Shaping a nanobody against ribosomal protein uS8

A phenylalanine on a strand marks the site considered here, on small ribosomal subunit protein uS8 from Candidatus Tremblaya phenacola. All structures and outcomes below are computed, so experiments might show otherwise.

Target sequence: MNRDSVSILLTNIRNAQATKKVQVVVPFTEIICSILRTLKREGYINTFFVCSSSKRHLKIVIVLKYMDDKPVISCITQISKPGLRVYTKHTNIKPHLNGLGITILATSKGTITDKLAKKLNVGGEVICHIS

Starting nanobody: QVQLVESGGGLVQAGGSLRLSCTASGRTPSILFMAWFRQAPGKEREFLATVDPIDDSPYYMDSVKGRFTISRDKGKNTVYLQMDSLKPEDTAVYYCTAIGRGRDVQDYWGQGTQVTVSS

Numbering runs sequentially along each chain, with no antibody scheme, and residues belong to the binder unless marked as the target's. That phenylalanine, target F49, starts out against framework F47. Each step applies swaps to the working design, the best one so far.

Step 1. Q: Does I99V reduce predicted affinity for the target? A: No, it raises it. This CDR3 residue rests against target V50 both before and after losing a carbon, so the contacts don't explain the gain. V99 enters the working design.

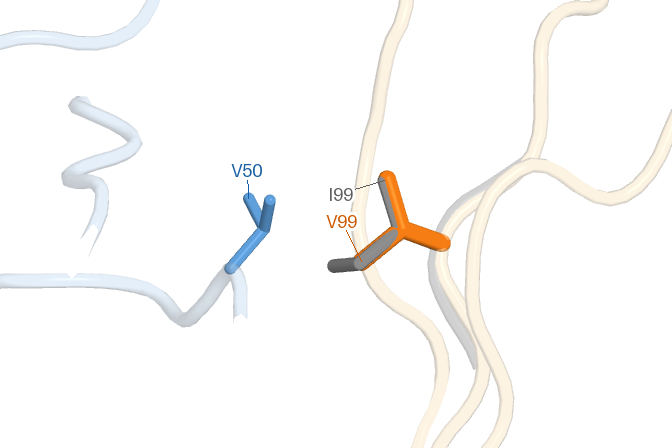
I99V beside target V50, with the old side chain gray, the new one orange and the target blue. Dashes in these pictures mark polar contacts in a single prediction; the text follows the consensus of the predictions, so the two can differ.

Step 2. Q: Is D107N a gain, a loss or a wash? A: A predicted loss. In CDR3, D107 hydrogen-bonds to target S52, including its backbone, and leans on target L58. Neutral asparagine yields no reliable pose, suggesting that the carboxylate matters in this arrangement. D107 stays.

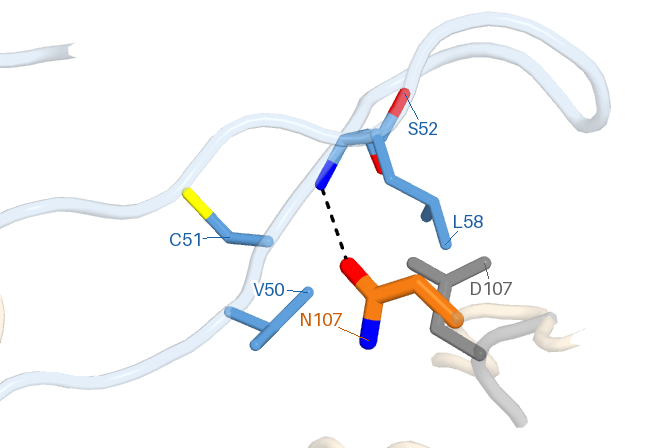
D107N near target V50, C51, S52 and L58.

Step 3. Q: Up, down or flat: where do F33I and S57W send binding? A: Down, in the prediction, with no dependable pose. F33 in CDR1 lies against target F48, F49 and V50, while S57 in CDR2 grazes target K40. Either losing the ring or adding tryptophan's bulk could be responsible, and neither swap is kept.

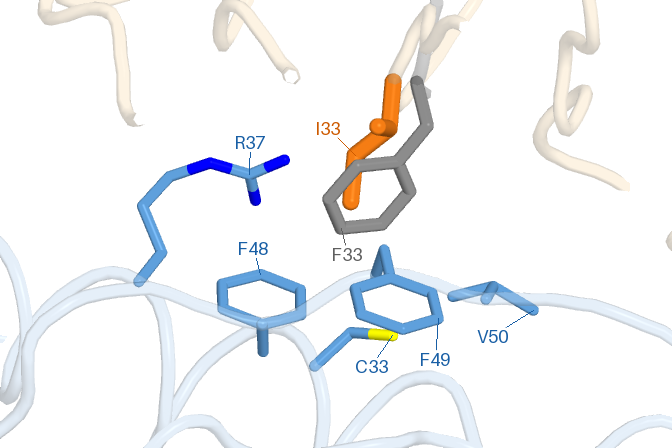
F33I among target C33, R37, F48, F49 and V50.

Step 4. Q: How would binding shift if the binder took on F33P? A: It is predicted to weaken sharply, and the binder's placement becomes uncertain. Proline probably cannot cover the hydrophobic stretch at target F48, F49 and V50 as phenylalanine does, and it may also bend CDR1. F33 stays.

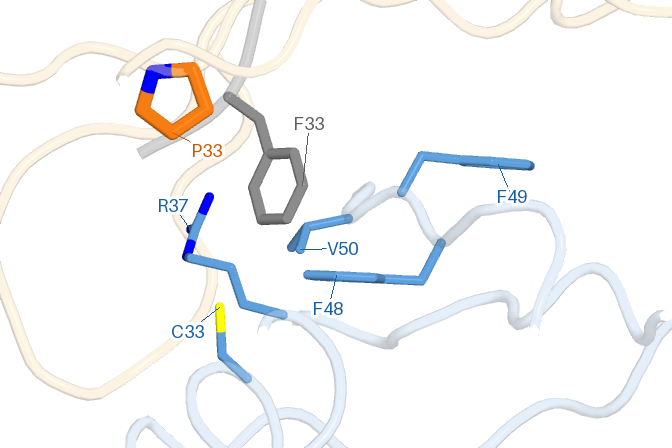
F33P overlaid on the earlier pose, with target C33, R37, F48, F49 and V50.

Step 5. Q: Which binds more strongly, the working design or a variant with L32A, I54F and D107E? A: The working design, by a wide predicted margin. L32 in CDR1 brushes target F28 and R37, I54 in CDR2 rests on target R37, and D107 bonds to target S52. Longer glutamate may misplace those bonds, but the variant has no trustworthy pose and no swap can be singled out.

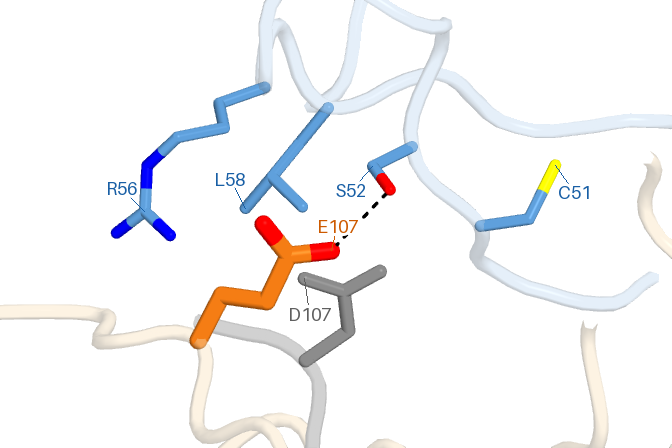
D107E near target C51, S52, R56 and L58.

Step 6. Q: How do S57Y and Y59Q look for binding? A: Very poor: modelled binding deteriorates greatly, with no clear pose. S57 only skims target K40, whereas Y59, also in CDR2, lies across target N46, T47 and V63. A ring at 57 apparently cannot replace the one removed from 59, and both swaps are dropped.

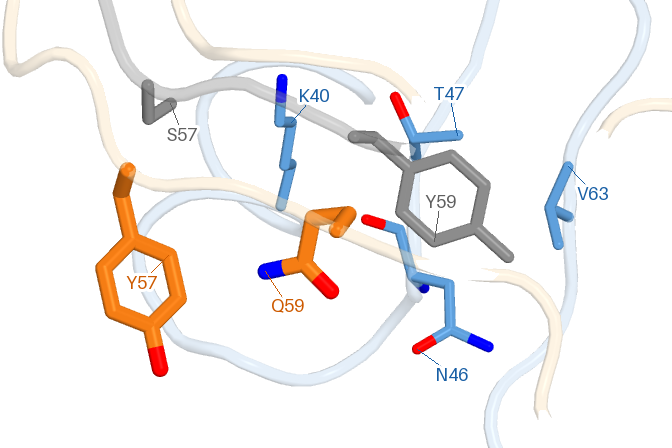
Y59Q and S57Y with target K40, N46, T47 and V63.

Step 7. Q: Do Y59D and R101Y reduce predicted affinity? A: Yes, greatly, and no firm pose emerges. The pair removes both the ring lying on target T47 and the salt bridge from R101 in CDR3 to target E30. Either loss could matter, and the working design stands.

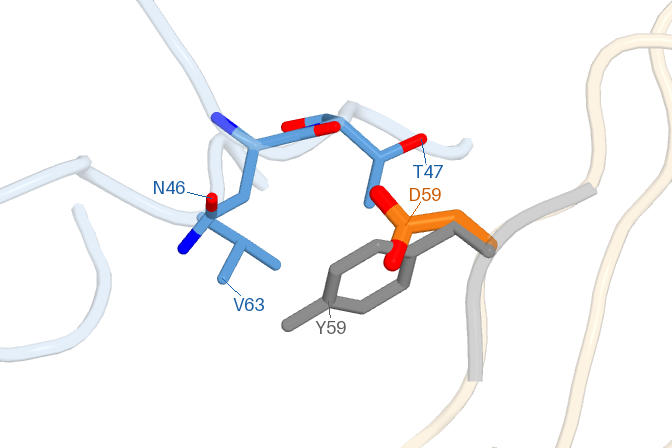
Y59D overlaid on the earlier pose, with target N46, T47 and V63.

Step 8. Q: A quick check on Y59F: gain, loss or wash? A: A wash, as computed. Phenylalanine still meets target N46 and T47, though it loses target V63. The hydroxyl therefore seems to add little, but with no clear gain, Y59 remains.

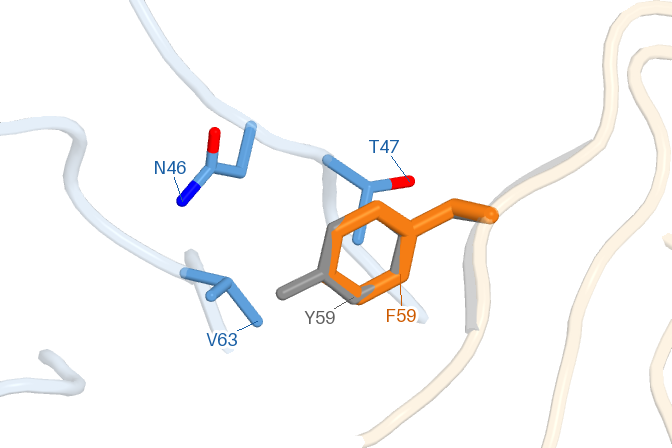
Y59F beside target N46, T47 and V63.

Step 9. Q: Does Y59N move binding up or down, or leave it flat? A: Predicted binding goes down. The packing against target N46, T47 and V63 gives way to an uncertain pose. Since phenylalanine is tolerated, the aromatic ring is probably what small, polar asparagine lacks. Y59 stays.

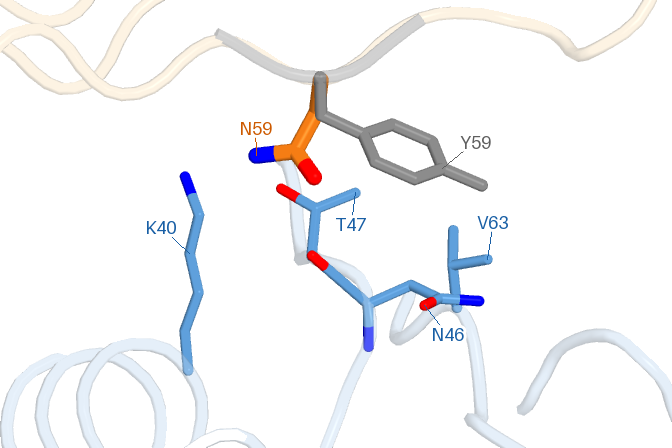
Y59N overlaid on the earlier pose, with target K40, N46, T47 and V63.

Step 10. Q: How would binding shift with F33I and R101N? A: It is expected to weaken greatly, with no convincing pose. Isoleucine offers less surface to target F48, F49 and V50, and asparagine has no charge to pair with target E30. Both may contribute, and neither is kept.

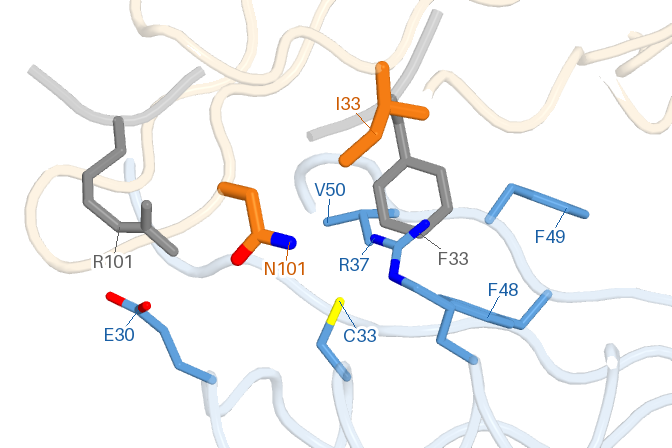
F33I and R101N overlaid on the earlier pose, with target E30, C33, R37, F48, F49 and V50.

Step 11. Q: How does a variant with F33A, T50W and P53D rank against the working design? A: The working design is predicted to bind far more strongly. Alanine strips the ring from 33. In CDR2, T50 only grazes target T47 and P53 makes no lasting contact. Ring loss fits the earlier results, but without a reliable pose, added bulk or charge could also be at fault.

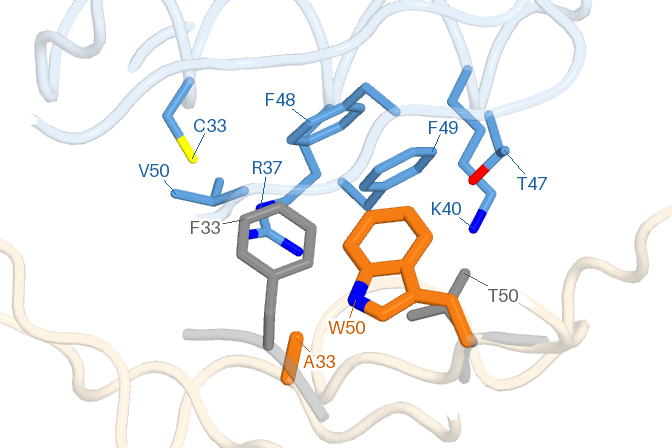
T50W and F33A overlaid on the earlier pose, with target C33, R37, K40 and T47 through V50.

Step 12. Q: How do P53F, Q106E and D107N look for binding? A: Very promising: predicted binding improves greatly, and the pose shifts. Where D107 held target S52 and L58, N107 hydrogen-bonds to the backbone of target S52 and S54, pairs backbone to backbone with target K55, and nestles against target K55 and L58. Position 53 still lacks steady contact, and 106 in CDR3 moves its light touch from target L58 to K55. Elsewhere, F47 reaches target C51, while target K40 gains a salt bridge from D55 and a hydrogen bond from S57. F33 and F37 leave target F49, and Y59 leaves target N46. Since D107N alone hurts, its fit here seems to depend on the accompanying swaps. All three carry forward.

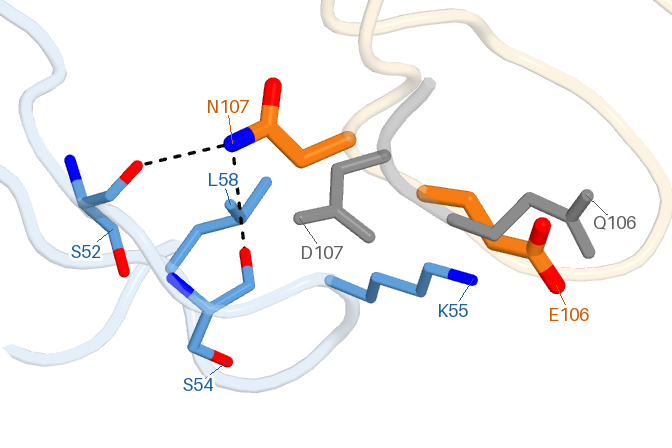
D107N and Q106E with target S52, S54, K55 and L58, the old binder overlaid on the new pose.

Step 13. Q: Do V99I and G100A reduce modelled affinity? A: No, they raise it, and both are kept. V99 meets only target L58, while isoleucine also reaches target V50. E106 settles against target K55, and N107 leaves target L58. Position 100 makes no steady contact either way, though alanine may stiffen CDR3. The reversal of step 1 could reflect the shifted pose or this new neighbor.

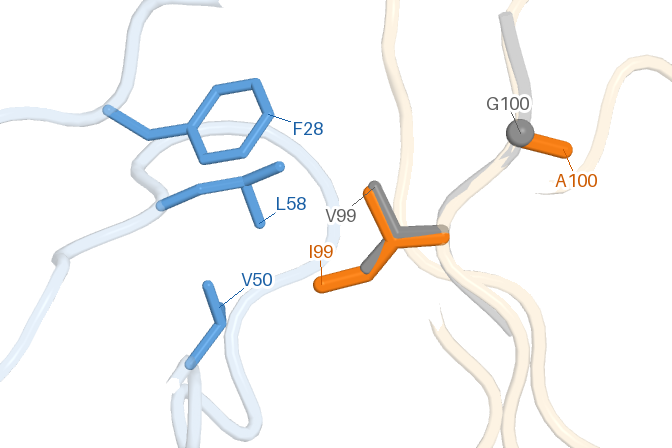
V99I and G100A near target F28, V50 and L58.

Step 14. Q: P29S with P58I: gain, loss or wash? A: A predicted gain, and both carry forward. Neither 29 in CDR1 nor 58 in CDR2 steadily touches the target, before or after, so removing prolines may help by letting the loops relax. F33 gains target F28, D55 gains target R37 and N107 regains target L58, while E106 loses its packing against target K55.

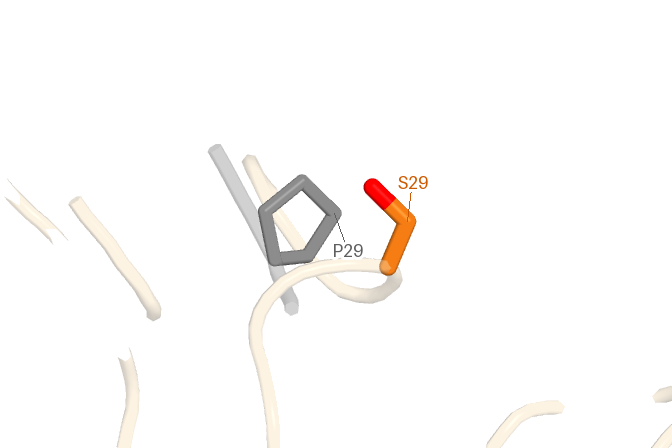
P29S, with no target residue close enough to draw.

Step 15. Q: Up, down or flat: how do I58T and N107P affect binding? A: Down, as modelled, so both are dropped. Position 58 remains without steady contact. Proline, which cannot donate hydrogen bonds, keeps target L58 but loses the bonds to target S52, S54 and K55, a likely cause. Framework F37 and W109 also leave target S53, and I99 replaces F33 against target F28.

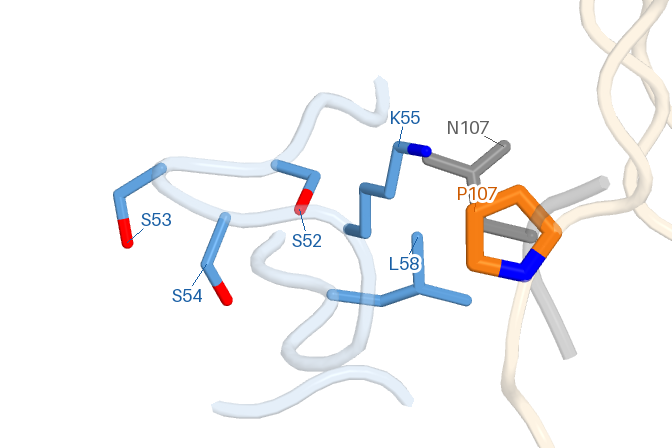
N107P beside target S52, S53, S54, K55 and L58.

Step 16. Q: How would binding shift if the binder took on Y59E and V105L? A: It is predicted to weaken, and neither is kept. E59 retains target T47 and F49, adding a hydrogen bond to the former and a salt bridge to target K40, but D55 loses its own bridge to that lysine. In CDR3, L105 meets target F28 and E30 as valine does. M61 gains target F49 and I99 gains target F28. Exchanging bridges may not repay the lost ring, though leucine could share the blame.

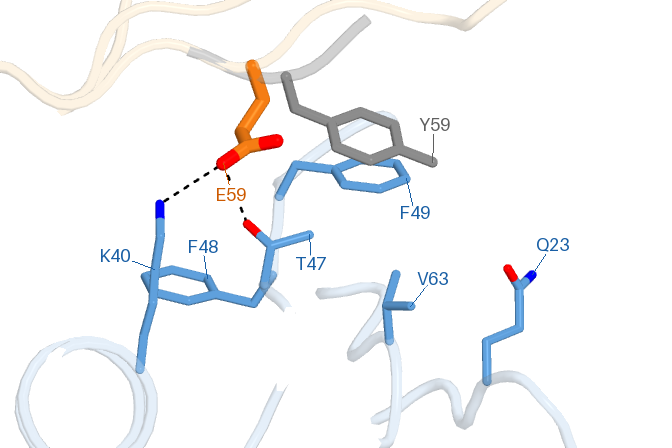
Y59E among target Q23, K40, T47, F48, F49 and V63.

Step 17. Q: Which binds more strongly, a variant with E106L and N107P or the working design? A: The working design, in the prediction. E106 now lies against target R56 in a salt bridge, whereas leucine finds no steady partner. P107 touches target K55 and L58 without asparagine's hydrogen bonds. F37 and W109 again lose target S53, and F33 loses target F28. Packing alone seems insufficient for this polar loop.

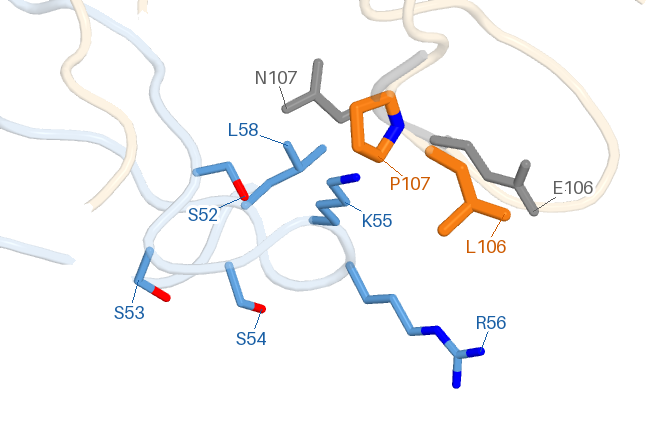
N107P and E106L with target S52 through R56 and L58.

Step 18. Q: How do F33V and N107I look for binding? A: Very poor: predicted binding falls steeply, leaving no credible pose. Valine removes the ring that meets target F28, C33, F48 and V50, and isoleucine has no side-chain amide to offer the backbone of target S52 and S54. Both plausibly hurt, and neither is kept.

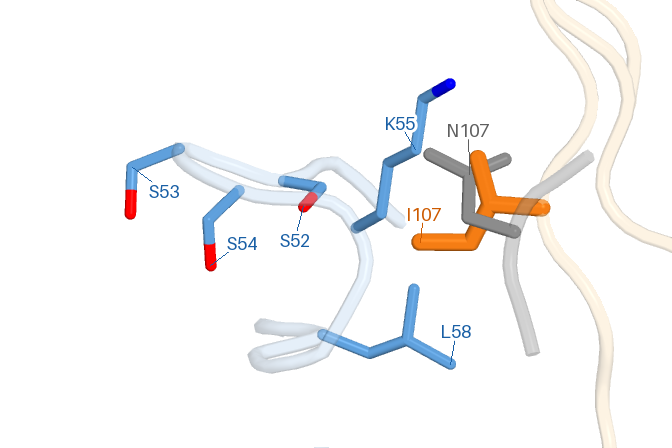
N107I beside target S52, S53, S54, K55 and L58.

The best design overall comes from step 14 and is predicted to bind far better than the start, with a confidently modelled interface. It carries P29S, P53F, P58I, G100A, Q106E and D107N, with isoleucine restored at 99.

Final sequence: QVQLVESGGGLVQAGGSLRLSCTASGRTSSILFMAWFRQAPGKEREFLATVDFIDDSIYYMDSVKGRFTISRDKGKNTVYLQMDSLKPEDTAVYYCTAIARGRDVENYWGQGTQVTVSS

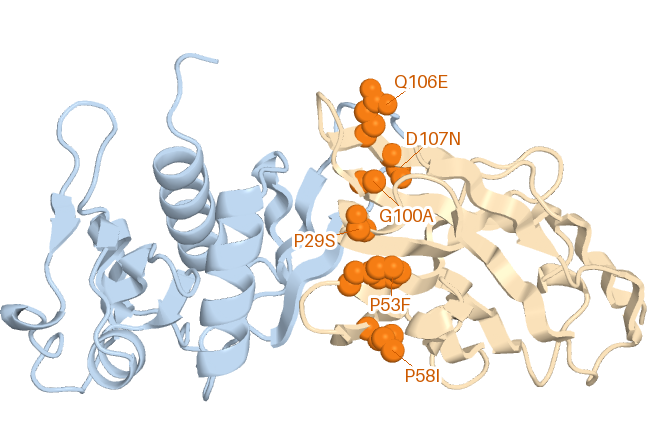
The final complex, with the target pale blue, the binder pale orange and changed side chains as orange spheres.

The predictions favor a hydrophobic center over the target's strand: F33 against target F48 and V50, F47 against target F49 and C51, and an aromatic ring at 59 over target T47. A branched aliphatic residue suits 99, its preferred size depending on context. Around this center, the model pairs opposite charges: R101 with target E30, D52 with target R37, D55 with target K40 and E106 with target R56, though none of these pairs is tested alone.

At 107, the predictions favor hydrogen bonding to the target's serine-rich loop, through aspartate in the original pose or asparagine alongside F53 and E106. Replacing the prolines at 29 and 58 together is also favored, apparently indirectly. The designs to avoid, by these predictions, are those that remove the ring at 33 or 59, give up the charge at 101, or put proline or isoleucine at 107, although much of that evidence comes from combined swaps.